A patch of exposed aromatic and aliphatic side chains, edged with acidic ones, poses a two-part chemical problem: a binder has to cover the greasy surface without stranding polar groups away from water. Here that patch belongs to the bacterial ribosomal silencing factor RsfS, and the binder is a nanobody. All structures and outcomes below are computed predictions, with no affinity measurements behind them.

The target sequence: MTDPSEELTPYLSVVFGRKPRSVTAIDVRSLTSYTDTLIIVEAGSHRQVTSLAENIVTGLKAKNILSLGTEGIKEGEWALLDYGSPIIHIFETKAKAFYDLEGLWSDAPRLDLSGFETALKSPKDPS

The starting nanobody: QVQLQESGGGLVQAGGSLRLSCTYSGQTSRIVSMGWFRQAPGKERETVATIIIYSGRTQYADAVKGRFTISRDNAKDTVYLEMNSLKPEDTAVYYCASGTLDSRLRPRINWGQGTQVTVSS

Predicted complex (target, then binder):
Amino acid sequence: MTDPSEELTPYLSVVFGRKPRSVTAIDVRSLTSYTDTLIIVEAGSHRQVTSLAENIVTGLKAKNILSLGTEGIKEGEWALLDYGSPIIHIFETKAKAFYDLEGLWSDAPRLDLSGFETALKSPKDPS
Amino acid sequence: QVQLQESGGGLVQAGGSLRLSCTYSGQTSRIVSMGWFRQAPGKERETVATIIIYSGRTQYADAVKGRFTISRDNAKDTVYLEMNSLKPEDTAVYYCASGTLDSRLRPRINWGQGTQVTVSS
Repeated sequence: MTDPSEELTPYLSVVFGRKPRSVTAIDVRSLTSYTDTLIIVEAGSHRQVTSLAENIVTGLKAKNILSLGTEGIKEGEWALLDYGSPIIHIFETKAKAFYDLEGLWSDAPRLDLSGFETALKSPKDPS
Repeated sequence: QVQLQESGGGLVQAGGSLRLSCTYSGQTSRIVSMGWFRQAPGKERETVATIIIYSGRTQYADAVKGRFTISRDNAKDTVYLEMNSLKPEDTAVYYCASGTLDSRLRPRINWGQGTQVTVSS
């Protein structure tokens, strides 16, 4: 595992701020010239896929980061947010299992997201 | 592009068995997964069973676990659905689908035209 580049910080911060079910970042430079990083996000429902996608786009836009294109947000089975690099895939759990991108590229380098995961685990449980 | 052809549907009595076949052709090197889906009249299409091509790992909808089996014959470029202990609620059009990645690593799904399965009581 390697640390994510500083350029990925706004993407990962916005993604983790929306409390996805899981997040994996894969360095795909050895596999394709199209992009450097895939961010794979899991959501628990079609509605959560849509909500995550919309909130990530809005959050990144607030940081002056605009997508090059989006796909699948309204349907909520799988959503793609194309930022050139990274490309963010948001899958509902069953769709994630169907494509199994993490398993397909099990040999590709993973980025160490523990810094962002730890921030999510901080007790911010207002009850 | 991936072309899919289903066959093996038909009318069967409750408790009976059928085997569906899906032959795939075209740009098959891009296939990462195959699956069977079904759609009953007035209902949304739902997952029945899936198989990951590189690992052979399978998954099943709860309603069919223990009764249906998905399998693959690589020599024949074919995926099967063995359906046993069929129930009237299994009546639907069954679709084969392939999950592929395009040249930009975007997931795509390709659908067959479907085959009717009717289970009479």

Numbering runs sequentially along each chain, not by an antibody scheme. In the starting model, the nanobody's CDR1, CDR2 and framework gather around the target's helical Phe98, while CDR3 reaches across to strands bearing the target's Glu71, Trp78 and Phe91. Each step changes the parent, the best design so far.

## Step 1: Thr100Tyr

The binder's Thr100, in CDR3, only grazes the target's Tyr99. The bottom line on Thr100Tyr is improved predicted binding, and this variant becomes the parent. The tyrosine makes the same glancing contact, so the contacts do not explain the gain.

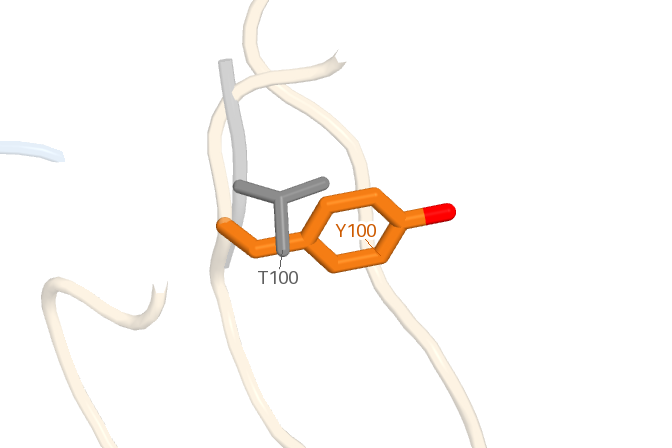
Thr100Tyr, with the old side chain in gray and the new in orange; target residues, blue in these close-ups, are too distant to be drawn here. Only one of the repeated predictions is pictured each time, with dashes for its possible hydrogen bonds; the discussion ignores those that don't recur across predictions.

## Step 2: Ile52Val

Ile52 in CDR2 brushes the target's Ala97, Phe98 and Asp100. Shortening it to valine is expected to leave the binder on par with the parent, which stays. Valine no longer reaches Phe98, and the binder's Val32 loses its packing against the target's Leu104. Apparently neither contact counts for much.

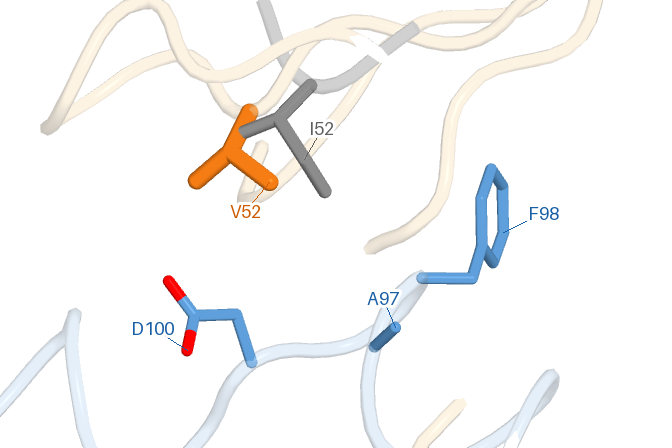
Ile52Val beside the target's Ala97, Phe98 and Asp100.

## Step 3: Gly99Glu

Next comes Gly99Glu, at a CDR3 glycine that lightly touches the target's Phe98 and Tyr99. The computed verdict is a severely impaired binder. No reliable complex emerges. There may be no room for a side chain beside these rings, or the loop may need backbone angles that favor glycine.

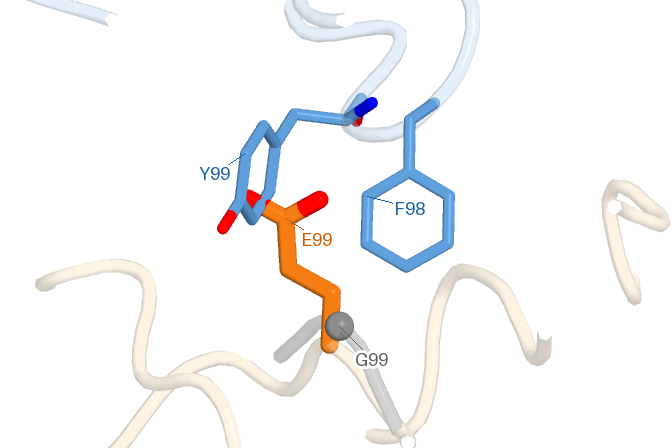
Gly99Glu laid onto the parent's pose, with the target's Phe98 and Tyr99.

## Step 4: Ser103Tyr

Ser103Tyr puts a large ring at a CDR3 position with no lasting target contact. On balance, predicted binding is unaffected, and the parent stays. The tyrosine finds no steady partner either, which suggests that it points into solvent.

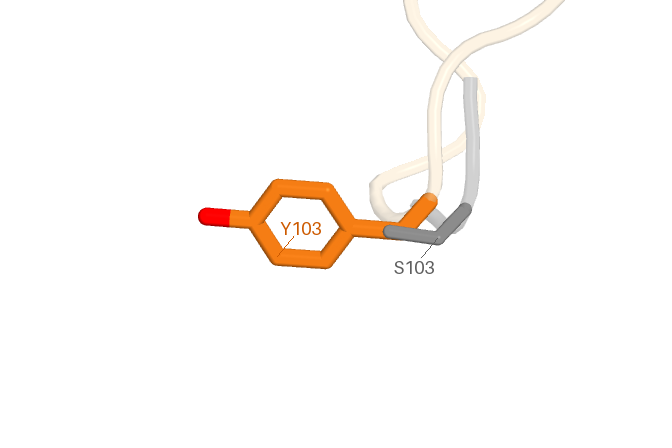
Ser103Tyr, with no target residue near enough to be drawn.

## Step 5: Pro107Leu

Pro107 in CDR3 nestles against the target's Trp78, Phe91 and Tyr99. For binding, Pro107Leu is predicted to be far inferior to the parent. The variant has no dependable pose. Proline offers a compact surface to aromatic rings while restraining its own backbone, and leucine, though hydrophobic, probably does neither job here.

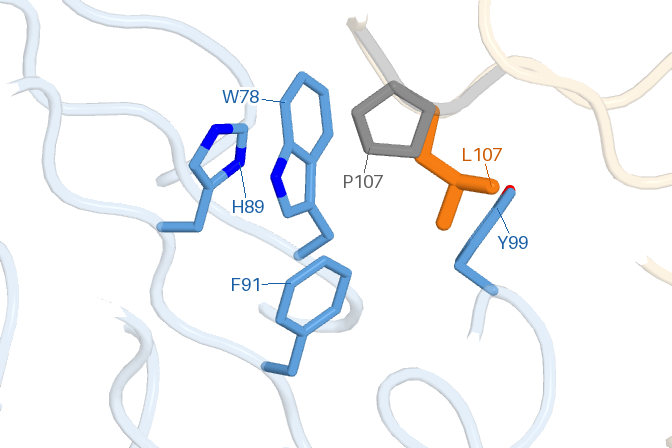
Pro107Leu laid onto the parent's pose, with the target's Trp78, His89, Phe91 and Tyr99.

## Step 6: Leu101Val and Pro107Asp

This step changes two CDR3 residues: Leu101, which rests on the target's Leu104, and Pro107 in its aromatic cradle. The prediction for the pair is a badly weakened binder. Its placement on the target is unresolved. Burying aspartate among aromatic rings should be costly, but the shorter valine may contribute too.

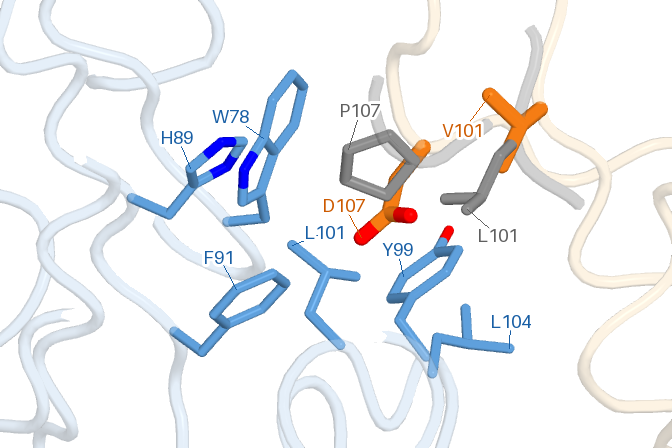
Leu101Val and Pro107Asp laid onto the parent's pose, with target residues including Trp78, Phe91, Tyr99 and Leu104.

## Step 7: Tyr100Arg and Arg106Leu

The binder's Tyr100 skims the target's Tyr99, while its Arg106, also in CDR3, forms salt bridges with the target's Glu71 and Asp82 and lies against Leu80. Replacing them with arginine and leucine, respectively, gives much poorer predicted binding. No convincing pose remains. Losing the salt bridges is a plausible cause, though this pair cannot separate that from the change at position 100.

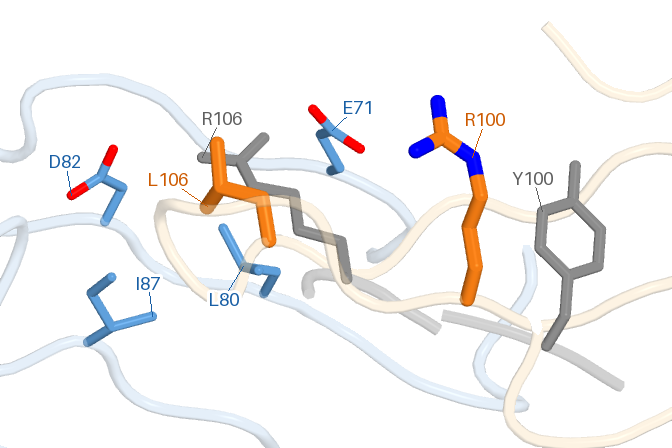
Tyr100Arg and Arg106Leu, with the target's Glu71, Leu80, Asp82 and Ile87.

## Step 8: Gly99Ala

Gly99Ala adds just a methyl group where the binder's glycine grazes the target's Phe98 and Tyr99. The modelled binder falls far below the parent. As with glutamate, it has no settled pose. Charge therefore cannot be the whole explanation, and tight space or a need for glycine's backbone freedom would fit both results.

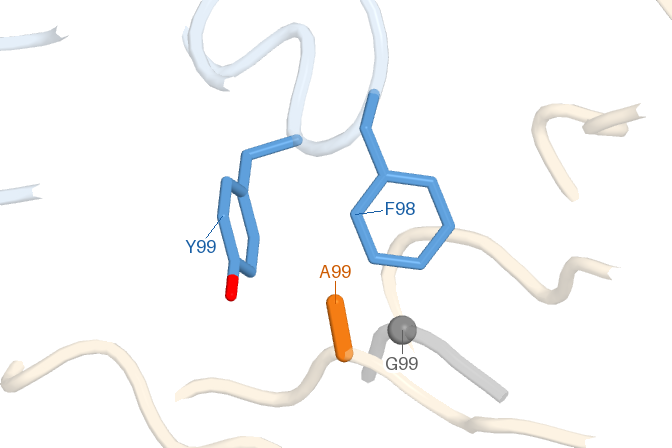
Gly99Ala beside the target's Phe98 and Tyr99.

## Step 9: Ile52Met and Ser103Phe

Here methionine replaces Ile52, lightly in touch with the target's Ala97, Phe98 and Asp100, and phenylalanine replaces Ser103, which has no steady partner. The computed verdict is a greatly impaired binder. There is no trustworthy complex to inspect. Since position 103 accepted tyrosine, suspicion leans toward the longer, unbranched methionine, but neither change is tested alone.

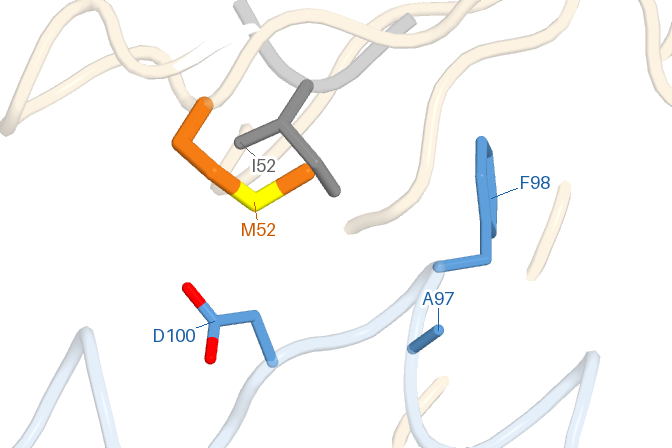
Ile52Met, one of the two changes, with the target's Ala97, Phe98 and Asp100.

## Step 10: Ser33Gly and Leu105Phe

Ser33 in CDR1 touches the target's Phe98 and hydrogen-bonds to its backbone, while Leu105 in CDR3 leans on the target's Trp105. The net result of Ser33Gly with Leu105Phe is sharply poorer predicted binding. The pose becomes uncertain. Glycine removes the serine hydroxyl and phenylalanine adds rigid bulk, and either could be responsible.

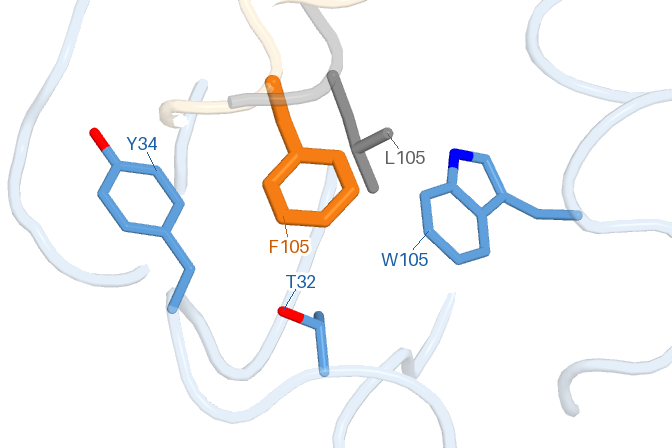
Leu105Phe, one of the two changes, with the target's Thr32, Tyr34 and Trp105.

## Step 11: Leu101Tyr

The binder's Leu101 packs against the target's Leu104. Leu101Tyr is expected to make the binder far superior to the parent, and it is carried forward. The tyrosine keeps that contact, adds packing against the target's Tyr99 and Leu101, and hydrogen-bonds to the backbone of Tyr99. It seems to answer both demands of the site, with a ring to cover hydrophobic surface and a hydroxyl to satisfy a polar group.

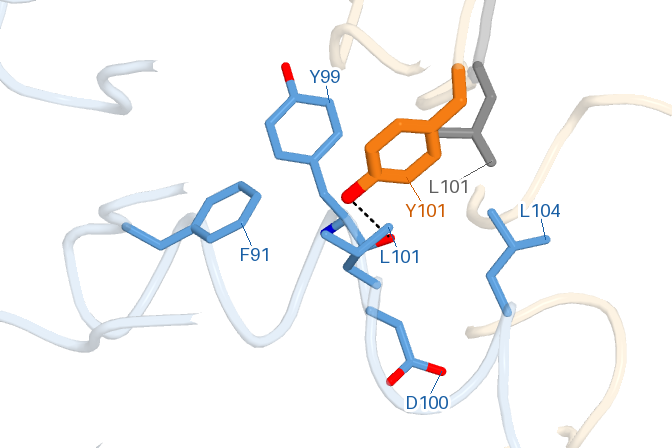
Leu101Tyr among the target's Phe91, Tyr99, Asp100, Leu101 and Leu104.

## Step 12: Tyr101Phe and Arg108Tyr

Tyr101Phe removes the hydroxyl from the ring lodged against the target's Tyr99, Leu101 and Leu104. Arg108Tyr replaces a CDR3 arginine that pairs with the target's Glu71. This variant is predicted to be a much weaker binder. It yields no credible pose. A hydrogen bond and a salt bridge are removed together, and a bulky ring is added, so the cause stays open.

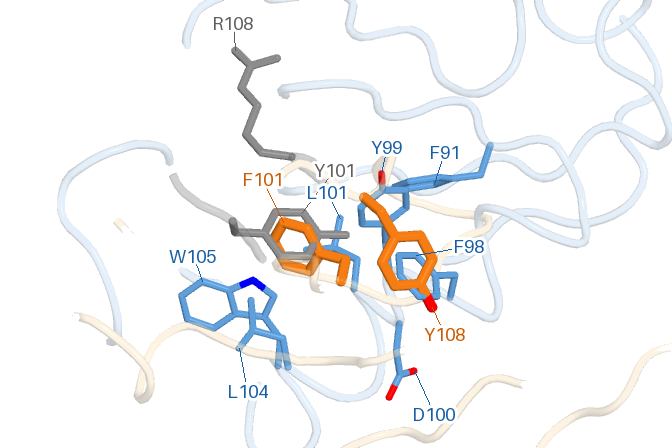
Tyr101Phe and Arg108Tyr laid onto the parent's pose, with target residues including Phe98, Tyr99, Leu101 and Leu104.

## Step 13: Arg108Val

Arg108Val changes only the arginine that bridges to the target's Glu71. The bottom line is poorer predicted binding. Valine merely brushes the target's Tyr99. Elsewhere, the binder's Leu105 gains contact with the target's Leu38, but its Val32 leaves the target's Tyr99 and its Arg106 loses a hydrogen bond to the target's Tyr34. The cost could lie in the missing salt bridge or in these wider shifts.

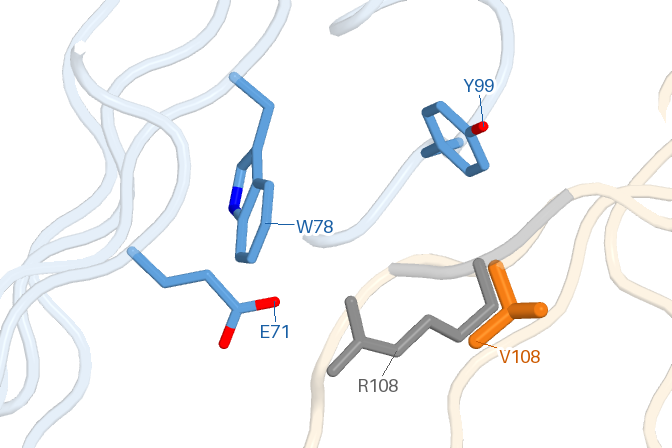
Arg108Val with the target's Glu71, Trp78 and Tyr99.

## Step 14: Ser33Ala and Tyr101Leu

The binder's Ser33 and Tyr101 hydrogen-bond to the target's backbone at Phe98 and Tyr99, respectively, and both pack against that helix. Changing them to alanine and leucine puts predicted binding far below the parent's. No firm pose is found. The return to leucine undoes a large gain, yet earlier designs docked with leucine there, hinting that the serine matters too.

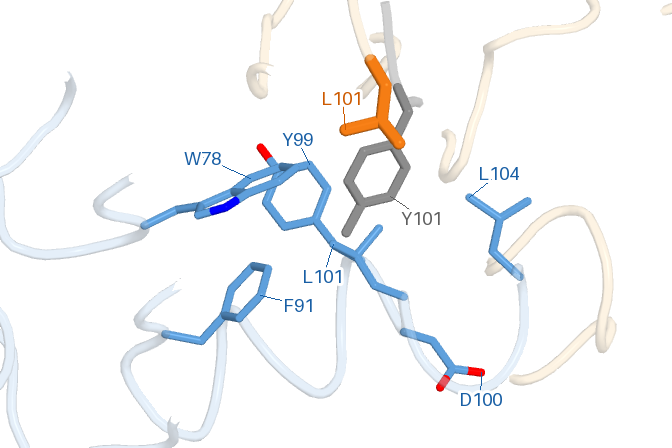
Tyr101Leu, one of the two changes, with target residues including Tyr99, Leu101 and Leu104.

## Step 15: Arg108Glu

Arg108Glu reverses the charge of the binder residue paired with the target's Glu71. The computed verdict is a roughly equivalent binder, and the parent stays. Glutamate only grazes the target's Tyr99. The binder's Leu105 again picks up the target's Leu38, while its Pro107 loses the target's Phe91.

The salt bridge thus looks dispensable. Valine's penalty may instead reflect how a branched, nonpolar residue sits in this loop.

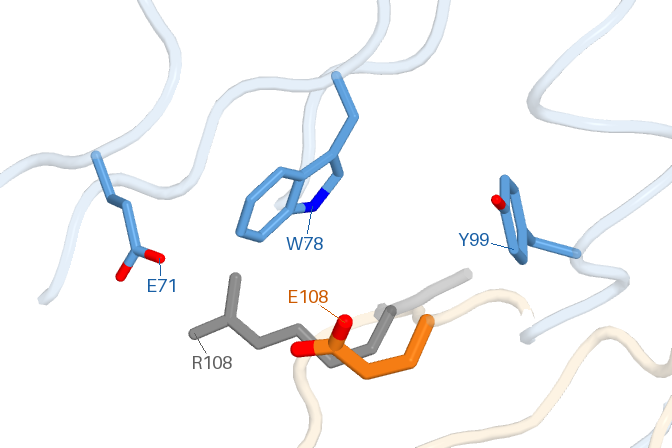
Arg108Glu with the target's Glu71, Trp78 and Tyr99.

## Step 16: Arg106Leu

In the current parent, Arg106 hydrogen-bonds to the target's Tyr34, forms a salt bridge with Glu71, and lies along Trp78 and Leu80. Arg106Leu on its own comes out with much poorer predicted binding. Leucine keeps the packing on Trp78 and Leu80 but makes neither polar contact. The arginine's charged, hydrogen-bonding tip therefore appears to be what counts.

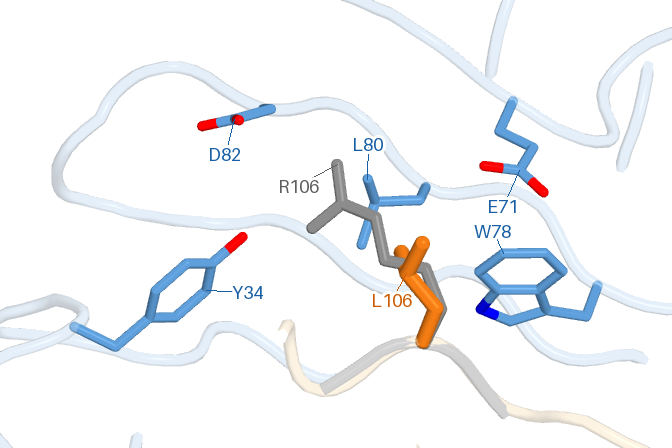
Arg106Leu with the target's Tyr34, Glu71, Trp78, Leu80 and Asp82.

## Step 17: Tyr101Trp

Tyr101Trp enlarges the ring that packs on the target's Tyr99, Leu101 and Leu104 and bonds to the Tyr99 backbone. The variant is expected to bind far less well than the parent. Yet tryptophan keeps all those interactions and also reaches the target's His89 and Phe91. The contacts alone do not explain the loss, though the larger ring may fit only with strain.

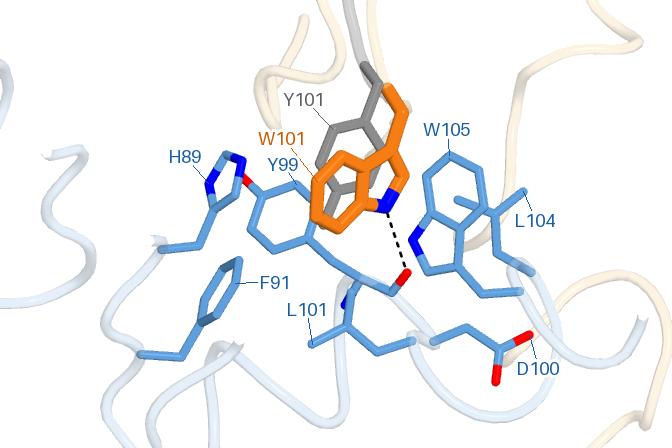
Tyr101Trp among target residues including His89, Phe91, Tyr99, Leu101 and Leu104.

## Step 18: Tyr54Arg and Leu105Met

The binder's Tyr54, in CDR2, touched the target in the starting model but has no steady contact in this parent. Its Leu105 packs on the target's Tyr34 and Trp105. The predicted verdict on Tyr54Arg with Leu105Met is an improved binder, and both changes are kept.

Arg54 rests on the target's Gly103 and hydrogen-bonds to its backbone and to Ser106, while Met105 retains leucine's partners. Arginine's reach plausibly helps, but flexible methionine may also fit better, and the credit cannot be divided.

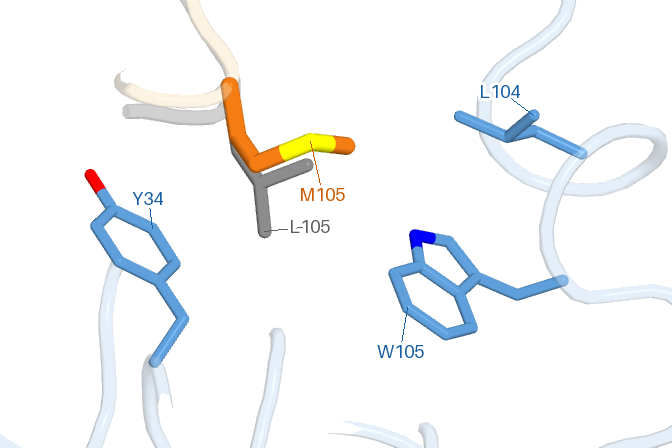
Leu105Met, one of the two changes, with the target's Tyr34, Leu104 and Trp105.

## What the target wants

The best design carries Tyr54Arg, Thr100Tyr, Leu101Tyr and Leu105Met. It has a confidently modelled interface and is predicted to bind far better than the starting nanobody.

Its sequence: QVQLQESGGGLVQAGGSLRLSCTYSGQTSRIVSMGWFRQAPGKERETVATIIIRSGRTQYADAVKGRFTISRDNAKDTVYLEMNSLKPEDTAVYYCASGYYDSRMRPRINWGQGTQVTVSS

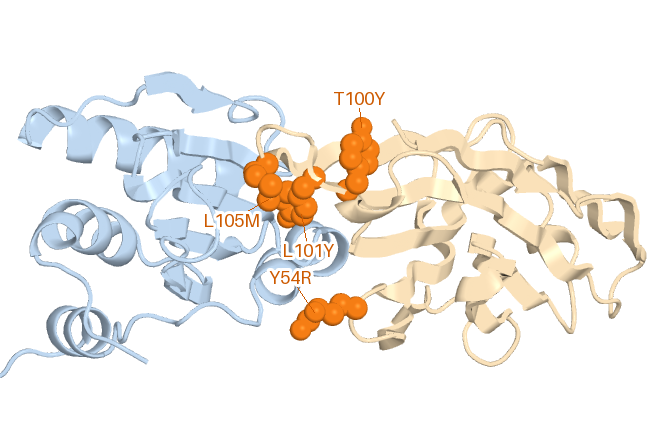
The final complex, with the target in pale blue, the binder in pale orange and the side chains that differ from the start as orange spheres.

The predictions favor a binder that covers the target's aromatic surface and satisfies the polar groups within it. The binder's Ser33, Phe37, Thr50, Ile52 and Ile109 surround the target's Phe98, with the serine bonding to its backbone. In CDR3, the clearest preferences are glycine at 99, tyrosine at 101 to pack and hydrogen-bond along the helix, proline at 107 against the aromatic cluster, and arginine at 106 to engage the target's Tyr34 and Glu71.

The models also favor tyrosine at binder position 100, for unclear reasons, and Arg54 together with Met105. They tolerate valine at 52, tyrosine at 103 and glutamate at 108. They argue against adding a side chain at 99, enlarging 101 to tryptophan, or substituting a plain hydrophobic residue at 106, 107 or 108.